A tyrosine on a helix, next to the exposed edge of a β-sheet, was the landmark of this site on the [ribosomal protein bS18]-alanine N-acetyltransferase of Vagococcus penaei. The structures and binding effects described here all came from a computer model's assessment of the interface, not from measurement.

Target sequence: MRLAVDLFDLSQSAFLASGSPWTESQFTESFANHQLFYILFYDEQSVVQGYICCQWVLDEAELLLIAVHPELRGQSIASRLIQQAREYLMKQKVIQFYLEVRASNQSAQMVYLKNQFQIVGERKNYYHQPKETAIIMATKLQEE

Starting 64-residue minibinder: MKWYIIRLYVIEDNGRRTRFFAIMMRAEDDVEESELYELMAEIFKDFDSENYEIEIEEEDEDDE

Predicted starting complex, target first:
Amino acid sequence: MRLAVDLFDLSQSAFLASGSPWTESQFTESFANHQLFYILFYDEQSVVQGYICCQWVLDEAELLLIAVHPELRGQSIASRLIQQAREYLMKQKVIQFYLEVRASNQSAQMVYLKNQFQIVGERKNYYHQPKETAIIMATKLQEE
Amino acid sequence: MKWYIIRLYVIEDNGRRTRFFAIMMRAEDDVEESELYELMAEIFKDFDSENYEIEIEEEDEDDE
Repeated sequence: MRLAVDLFDLSQSAFLASGSPWTESQFTESFANHQLFYILFYDEQSVVQGYICCQWVLDEAELLLIAVHPELRGQSIASRLIQQAREYLMKQKVIQFYLEVRASNQSAQMVYLKNQFQIVGERKNYYHQPKETAIIMATKLQEE
Repeated sequence: MKWYIIRLYVIEDNGRRTRFFAIMMRAEDDVEESELYELMAEIFKDFDSENYEIEIEEEDEDDE
């Protein structure tokens, strides 16, 4: 599927140090997963330059992957994708939206903090290559 | 449940249509098209253009 190639290529650029978290095949397989959804951002030449992929079941959701091309950072694209996913999930009656992030990835943590996520815990030795603590962050989607 | 790809385009002054967002999602079999338009309006309410078009594409269920 062409989109899977495009998402893989974007992810290779966005996660330069570690490369894409998913293989091209895993992106392809994700399109058949009934629990996932994507929101995609395109530039003026209709090239995908950002995405968010989330899973939701019943009243809980997890942010699985988010990527923005490095040349487009600082334009609030990640924040827009997160808020768009939040709106979708609220319409689906989801209550809890959570994620895991490397403790060393302070840039991503700051983005999540600005987007209503709060640190709710940690899991030591959760990540590998290298071994690292995951910071667990969550936001409640109930509105006034 | 049906699978949808919904694309949001900006319509430029010269009539050119530029895609800026898409969502890939599932919805109930009996969903009305108007409900999808309303959902898109909420999801993309912060979109910075007054002149946009939404294209809704329904896909067959994927057997893979």

Residue labels such as Y88, that tyrosine, refer to the target unless marked as the binder's, and substitutions are always in the binder. At the start, the binder's second strand paired with Y38, L40 and Y42, while its helix lay against Q84, E87, Y88 and K91. This was the initial working design, the one each variant was built on and compared with until something replaced it.

The first variant changed T to H at position 18, which had touched E44, and I to H at position 43, which had rested on Q84, E87 and Y88. It was predicted to bind more weakly. The binder docked differently, with the histidines hydrogen bonding to H34 and Y42 respectively, apparently a poor exchange for the original contacts.

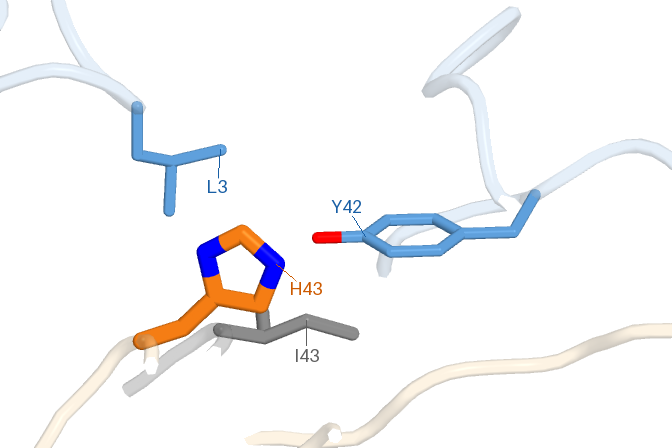
I to H at position 43 near target L3 and Y42, with the old binder overlaid on the new pose, the old side chain gray, the new one orange and target residues blue. The close-ups each come from a single predicted structure, whose polar contacts are dashed; the description keeps to bonds found in a majority of the models.

Next came R to L at position 19, which had lain against Y42, and F to Q at position 20, which had paired with the Y42 backbone and touched E44. The calculation favored the pair, and it became the working design. Leucine still met Y42, and glutamine kept the backbone bond without touching E44. Leucine may suit the aromatic ring better, though neither substitution was tested alone.

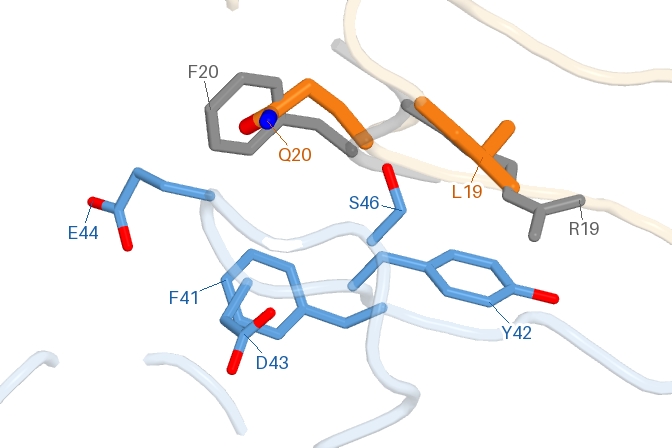
R to L at position 19 and F to Q at position 20, beside target Y42, E44 and S46.

One variant combined Q to F at position 20 (paired with Y42), I to Y at position 23 (on I39 and Y88), L to Q at position 39 (on Y88 and K91) and E to A at position 42 (near E87 and touching K91). Predicted binding was much weaker. The binder shifted, all four positions lost steady contact, and binder K45 lost its salt bridge to E87. Disturbing two hydrophobic neighbors of Y88 at once may have been responsible.

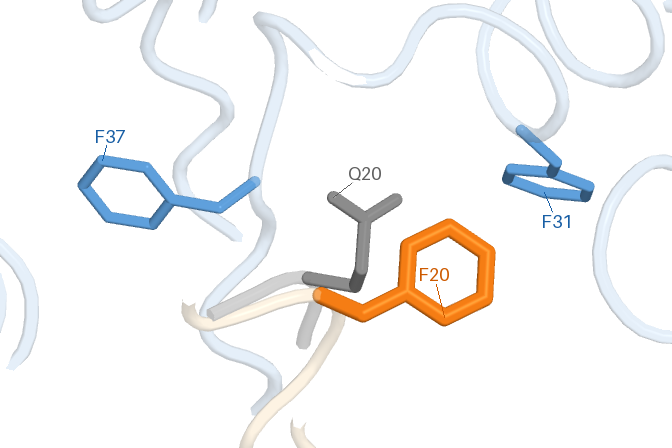
Q to F at position 20 with target F31 and F37, the old binder overlaid on the new pose.

R to K at position 16, which had no steady contact, was paired with M to P at position 25, which had leaned on Y88. The result was inferior by the score. Lysine stayed out of contact and proline still reached Y88, but binder R26 lost a hydrogen bond to the H34 backbone. Proline, lacking a backbone NH, probably distorted the strand.

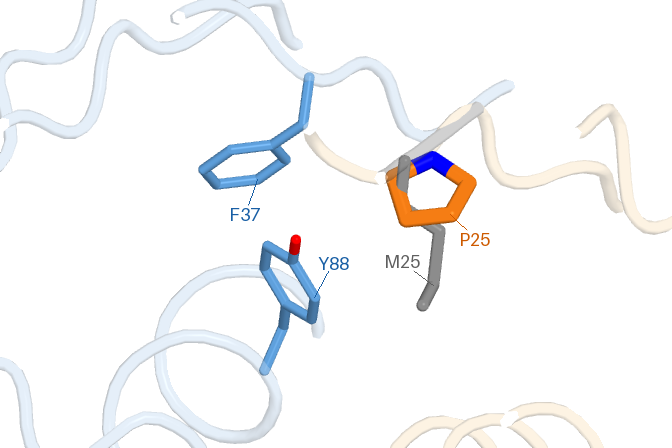
M to P at position 25 beside target F37 and Y88.

L to W at position 19 replaced a contact with Y42, and I to N at position 43 replaced the residue on Q84, E87 and Y88. Together they were predicted to be harmful. In a new pose, tryptophan lay on F37, I39 and Y88, while asparagine hydrogen bonded to Y42. The large ring may have drawn the binder toward a different hydrophobic patch.

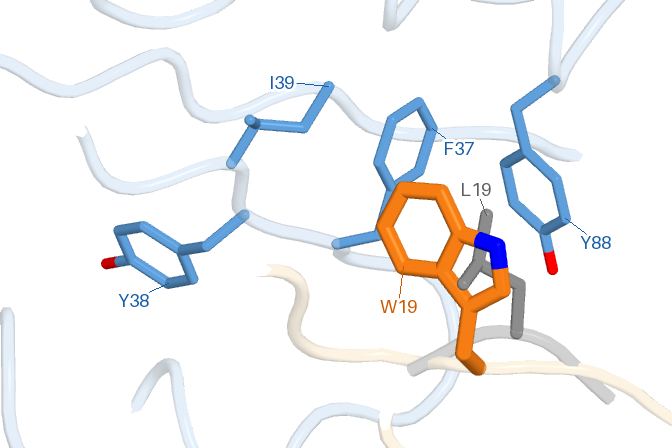
L to W at position 19 among target F37, I39 and Y88, the old binder overlaid on the new pose.

Another variant made W to D at position 3 (on H34), L to F at position 19 (on Y42), A to H at position 22 (paired with and resting on L40) and D to E at position 46 (no steady contact). It was strongly disfavored by the calculation. The binder rearranged: aspartate only grazed R80, phenylalanine met F37 and Y88, histidine paired with both Y38 and L40, and glutamate reached M1. Added bulk along the pairing strand was a plausible cause.

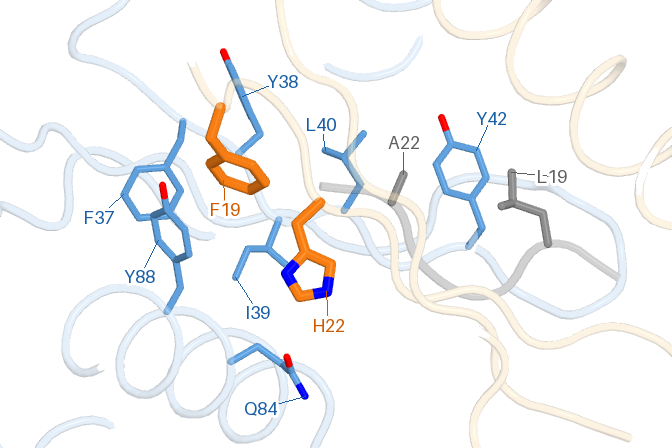
A to H at position 22 and L to F at position 19, near target F37, Y38, L40 and Y88.

Then came L to Q at position 19 (on Y42), M to A at position 25 (on Y88), L to A at position 39 (on Y88 and K91) and D to S at position 63 (no steady contact). The model predicted weaker binding. In the altered pose, position 19 hydrogen bonded to Y88 through backbone, while the other three made little or no contact. The alanines probably removed useful hydrophobic cover from Y88.

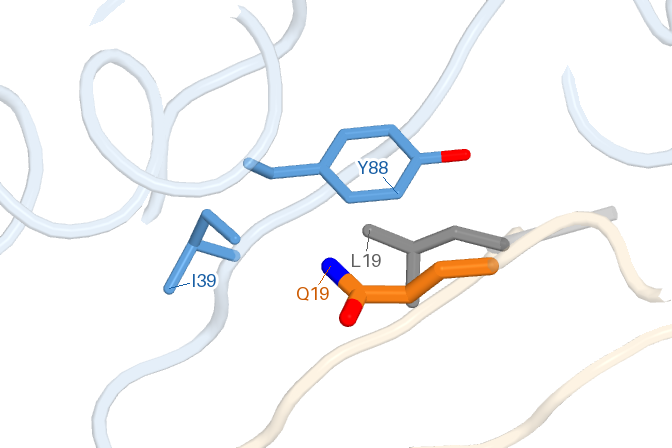
L to Q at position 19 near target I39 and Y88, the old binder overlaid on the new pose.

A to Y at position 22, the L40 partner, went with F to R at position 44, which had covered I39 and Q84. This variant was far inferior by the score. The pose changed, with tyrosine pairing with Y38 and L40 and reaching I39 and Q84, and arginine finding no steady partner. A ring at position 22 may not fit the original arrangement, and arginine was an unlikely match for I39.

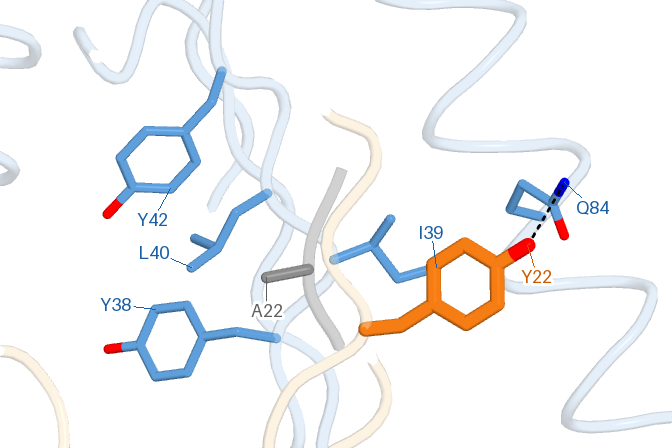
A to Y at position 22 among target Y38, I39, L40 and Q84.

L to A at position 19 and I to G at position 43 trimmed the side chains facing Y42 and the target helix, respectively. The pair was predicted to be harmless, though the working design was retained. The binder again docked differently, with alanine on Y88 and glycine out of contact. The contacts did not explain why this rearrangement cost nothing.

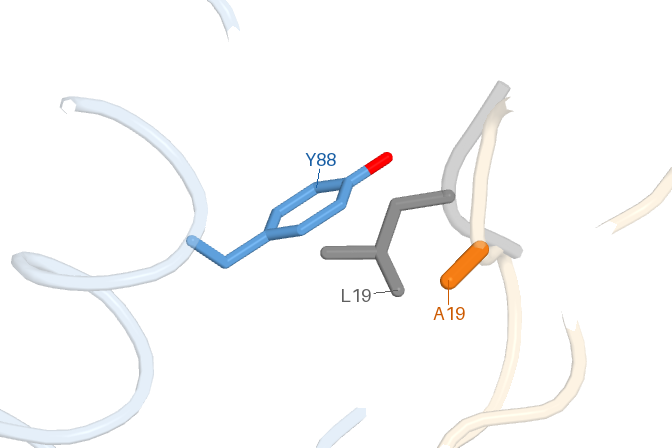
L to A at position 19 beside target Y88, the old binder overlaid on the new pose.

M to D at position 25, a Y88 contact, accompanied D to S at position 46, which had no steady partner. Much weaker binding was predicted. The binder moved, leaving aspartate brushing Y42 and D43 and serine brushing M1 and R2. A short, charged side chain was probably ill suited to the face of Y88.

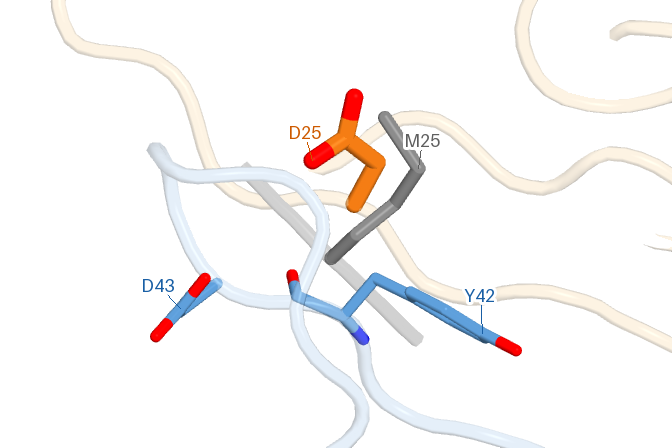
M to D at position 25 near target Y42 and D43, the old binder overlaid on the new pose.

I to R at position 5 and E to L at position 64 changed two residues without steady target contacts. This variant was predicted to bind more tightly and became the working design. Arginine only skimmed L3 and Y42, but leucine formed backbone hydrogen bonds with L3 and A4 and settled on F31. Binder W3 also moved from H34 to F31, bonding to its backbone. The tail seemed to have gained a second anchor, although the substitutions were not separated.

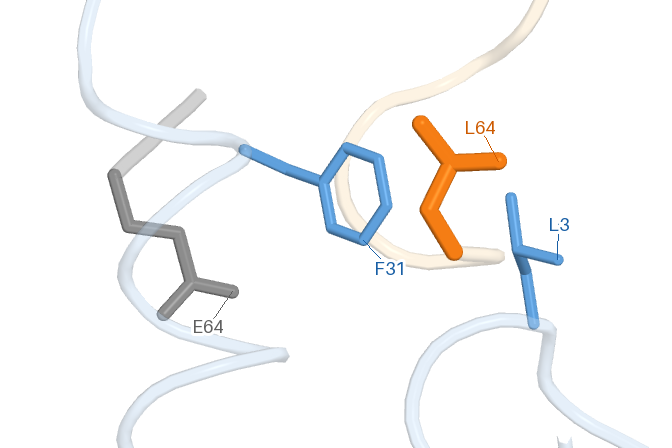
E to L at position 64 with target L3 and F31, the old binder overlaid on the new pose.

F to N at position 21, which had touched F41, R80, L81 and Q84, was combined with L to K at position 64, the tail's contact with L3, A4 and F31. The calculation disfavored it. Asparagine made a hydrogen bond to the L40 backbone, lysine disengaged, and binder W3 lost its bond to F31. Release of the tail was a likely contributor.

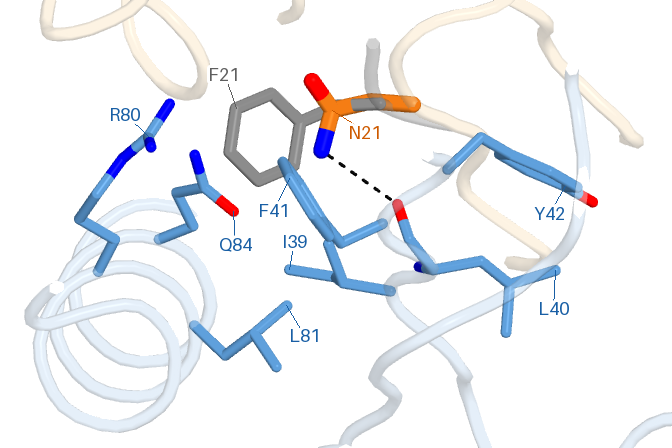
F to N at position 21 among target L40, F41, R80, L81 and Q84.

R to H at position 26, against H34, came with F to M at position 44, against Q84. The combination was predicted to be harmful. Both new residues kept those partners, and binder F21 lost L81, but the contacts offered no clear explanation.

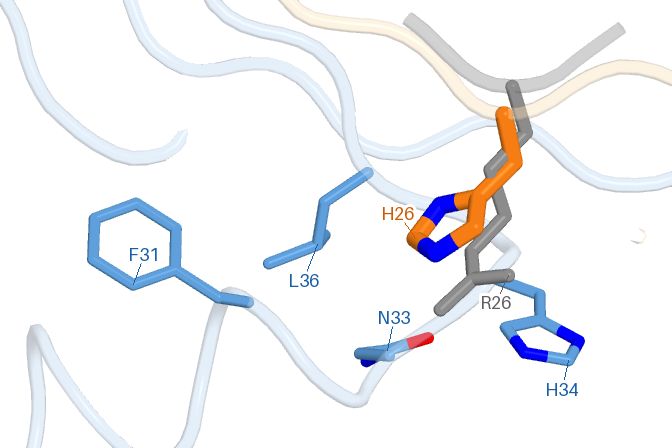
R to H at position 26 near target F31, N33 and H34.

R to K at position 26, again facing H34, was tried with E to N at position 42, which had sat near the like-charged E87. Predicted binding was essentially unchanged, so the working design stayed. Lysine hydrogen bonded to H34 and asparagine touched K91. Lysine apparently stood in for arginine, and removing the charge clash brought no evident gain.

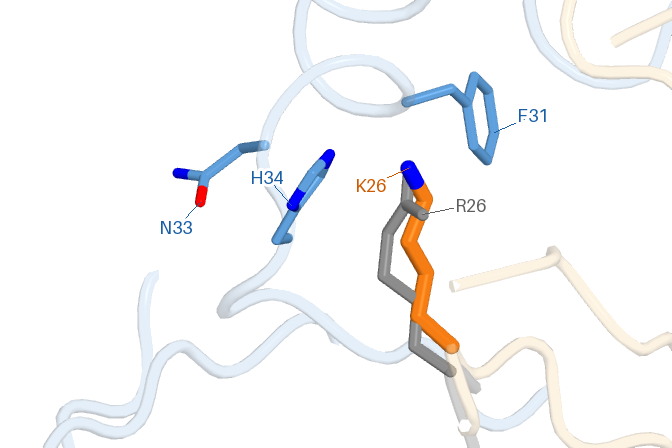
R to K at position 26 near target F31, N33 and H34.

The same sites then received R to F at position 26 (on H34) and E to D at position 42 (near E87). The calculation disfavored this heavily. The binder adopted another pose, with phenylalanine just grazing Y42 and E44 and aspartate out of contact. Position 26 may prefer a long, flexible, basic side chain to a ring.

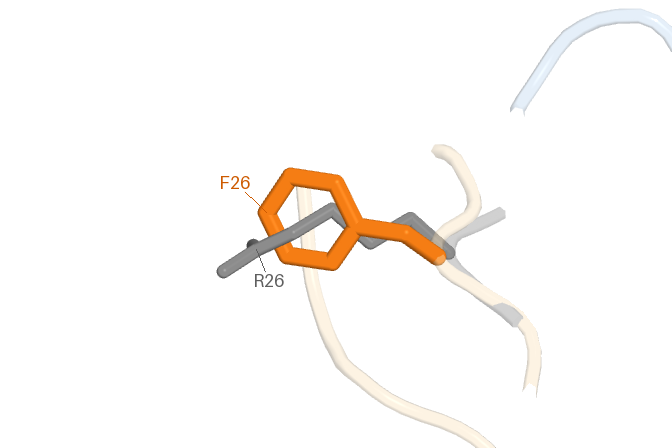
R to F at position 26, the old binder overlaid on the new pose, with no target residue close enough to draw.

A further variant joined F to A at position 21 (on F41, R80, L81 and Q84), M to I at position 24 (on L3 and paired with Y38), I to V at position 43 (on Q84 and Y88) and F to V at position 47 (grazing R80). It was superior by the score and became the working design. Alanine gave up the ring's contacts, isoleucine added L40, valine at 43 added E87, and valine at 47 still grazed R80. Binder D46 gained a salt bridge to R80 and a hydrogen bond to Q84. Smaller side chains may have let that loop approach, while β-branched isoleucine suited the strand, but no single substitution could be credited.

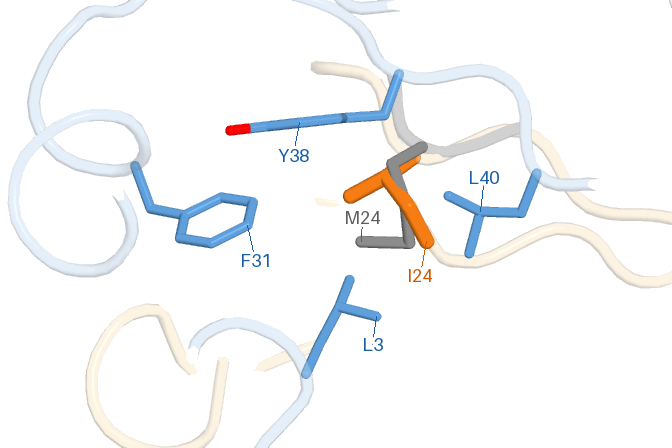
M to I at position 24 among target L3, F31, Y38 and L40.

I to L at position 23, on Y88, was paired with D to E at position 63, which had brushed R2. These were predicted to be harmless but were not carried forward. Leucine added I39 and glutamate still brushed R2, so the chemistry had probably changed too little to matter.

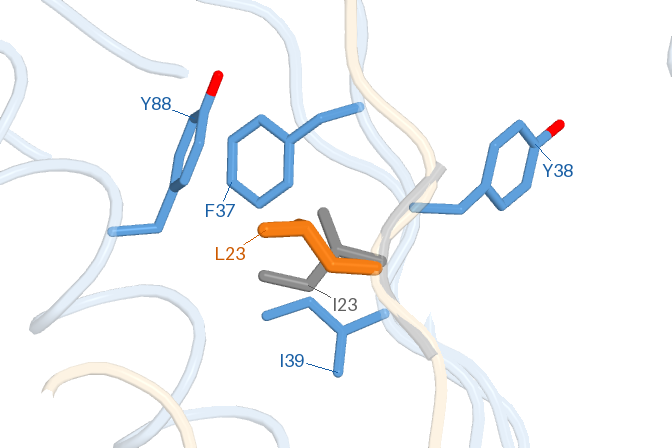
I to L at position 23 beside target I39 and Y88.

M to Y at position 25, on Y88, went with E to M at position 61, which had touched F31 and hydrogen bonded to the A32 backbone. The variant was predicted to bind far more weakly. Tyrosine reached F37 and Y88, and methionine lay on F31 and A32 without the hydrogen bond. That lost bond or crowding by the ring may have contributed, though neither clearly explained so large a drop.

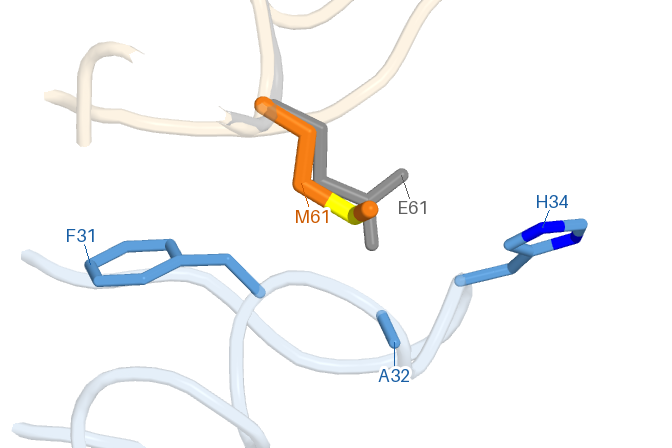
E to M at position 61 near target F31, A32 and H34.

I to L at position 23 and M to P at position 25 altered two Y88 contacts together. This was inferior by the score. Both still touched Y88, and leucine added I39, but binder I24 lost L3 and L40, and binder V43 lost E87. Since the leucine had appeared harmless earlier, proline was the likely cause.

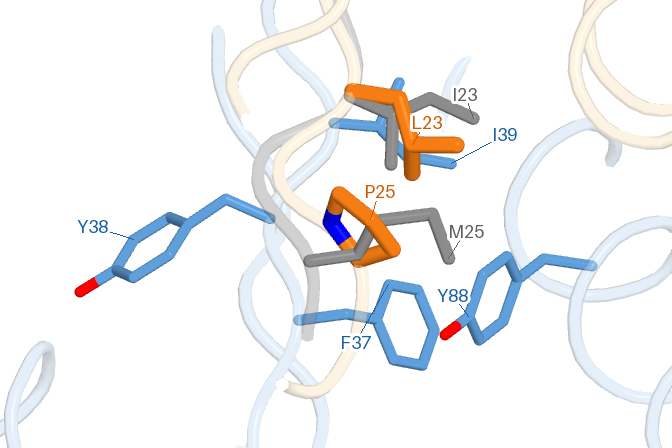
I to L at position 23 and M to P at position 25, near target F37, I39 and Y88.

The best design overall was therefore the one that introduced A21, I24, V43 and V47 into the binder, on top of its earlier L19, Q20, R5 and L64. It was predicted to bind far more tightly than the start, with a confidently modelled interface.

Final sequence: MKWYRIRLYVIEDNGRRTLQAAIIMRAEDDVEESELYELMAEVFKDVDSENYEIEIEEEDEDDL

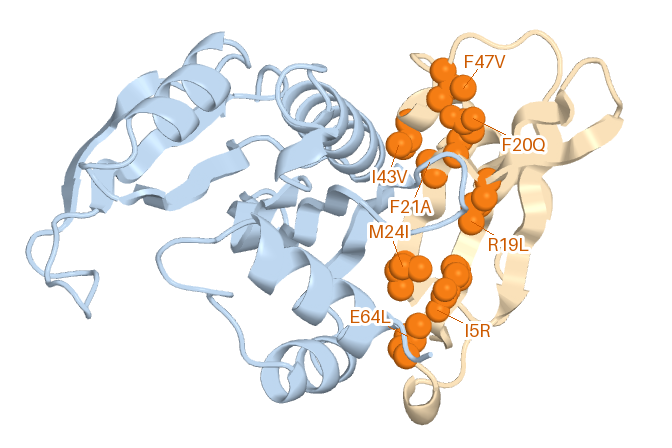
The final complex, with the target pale blue, the binder pale orange and side chains that differ from the start as orange spheres.

For this target, the predictions favored a strand pairing with Y42, L40 and Y38 through binder positions 20, 22 and 24, with alanine at 22 and isoleucine at 24. They favored aliphatic side chains around Y88 at positions 23, 25, 39 and 43, methionine in particular at 25, along with leucine at 19 against Y42 and phenylalanine at 44 against I39. Binder W3, E61 and L64 formed a second patch around F31, and arginine or lysine at 26 suited H34. At the rim, binder E38, K45 and D46 complemented K91, E87 and R80. Although most substitutions were tested only in combination, the calculations argued against rings at 19, 22 or 26, proline, aspartate or tyrosine at 25, polar replacements for the hydrophobic contacts with Y88, and a charged residue at 64.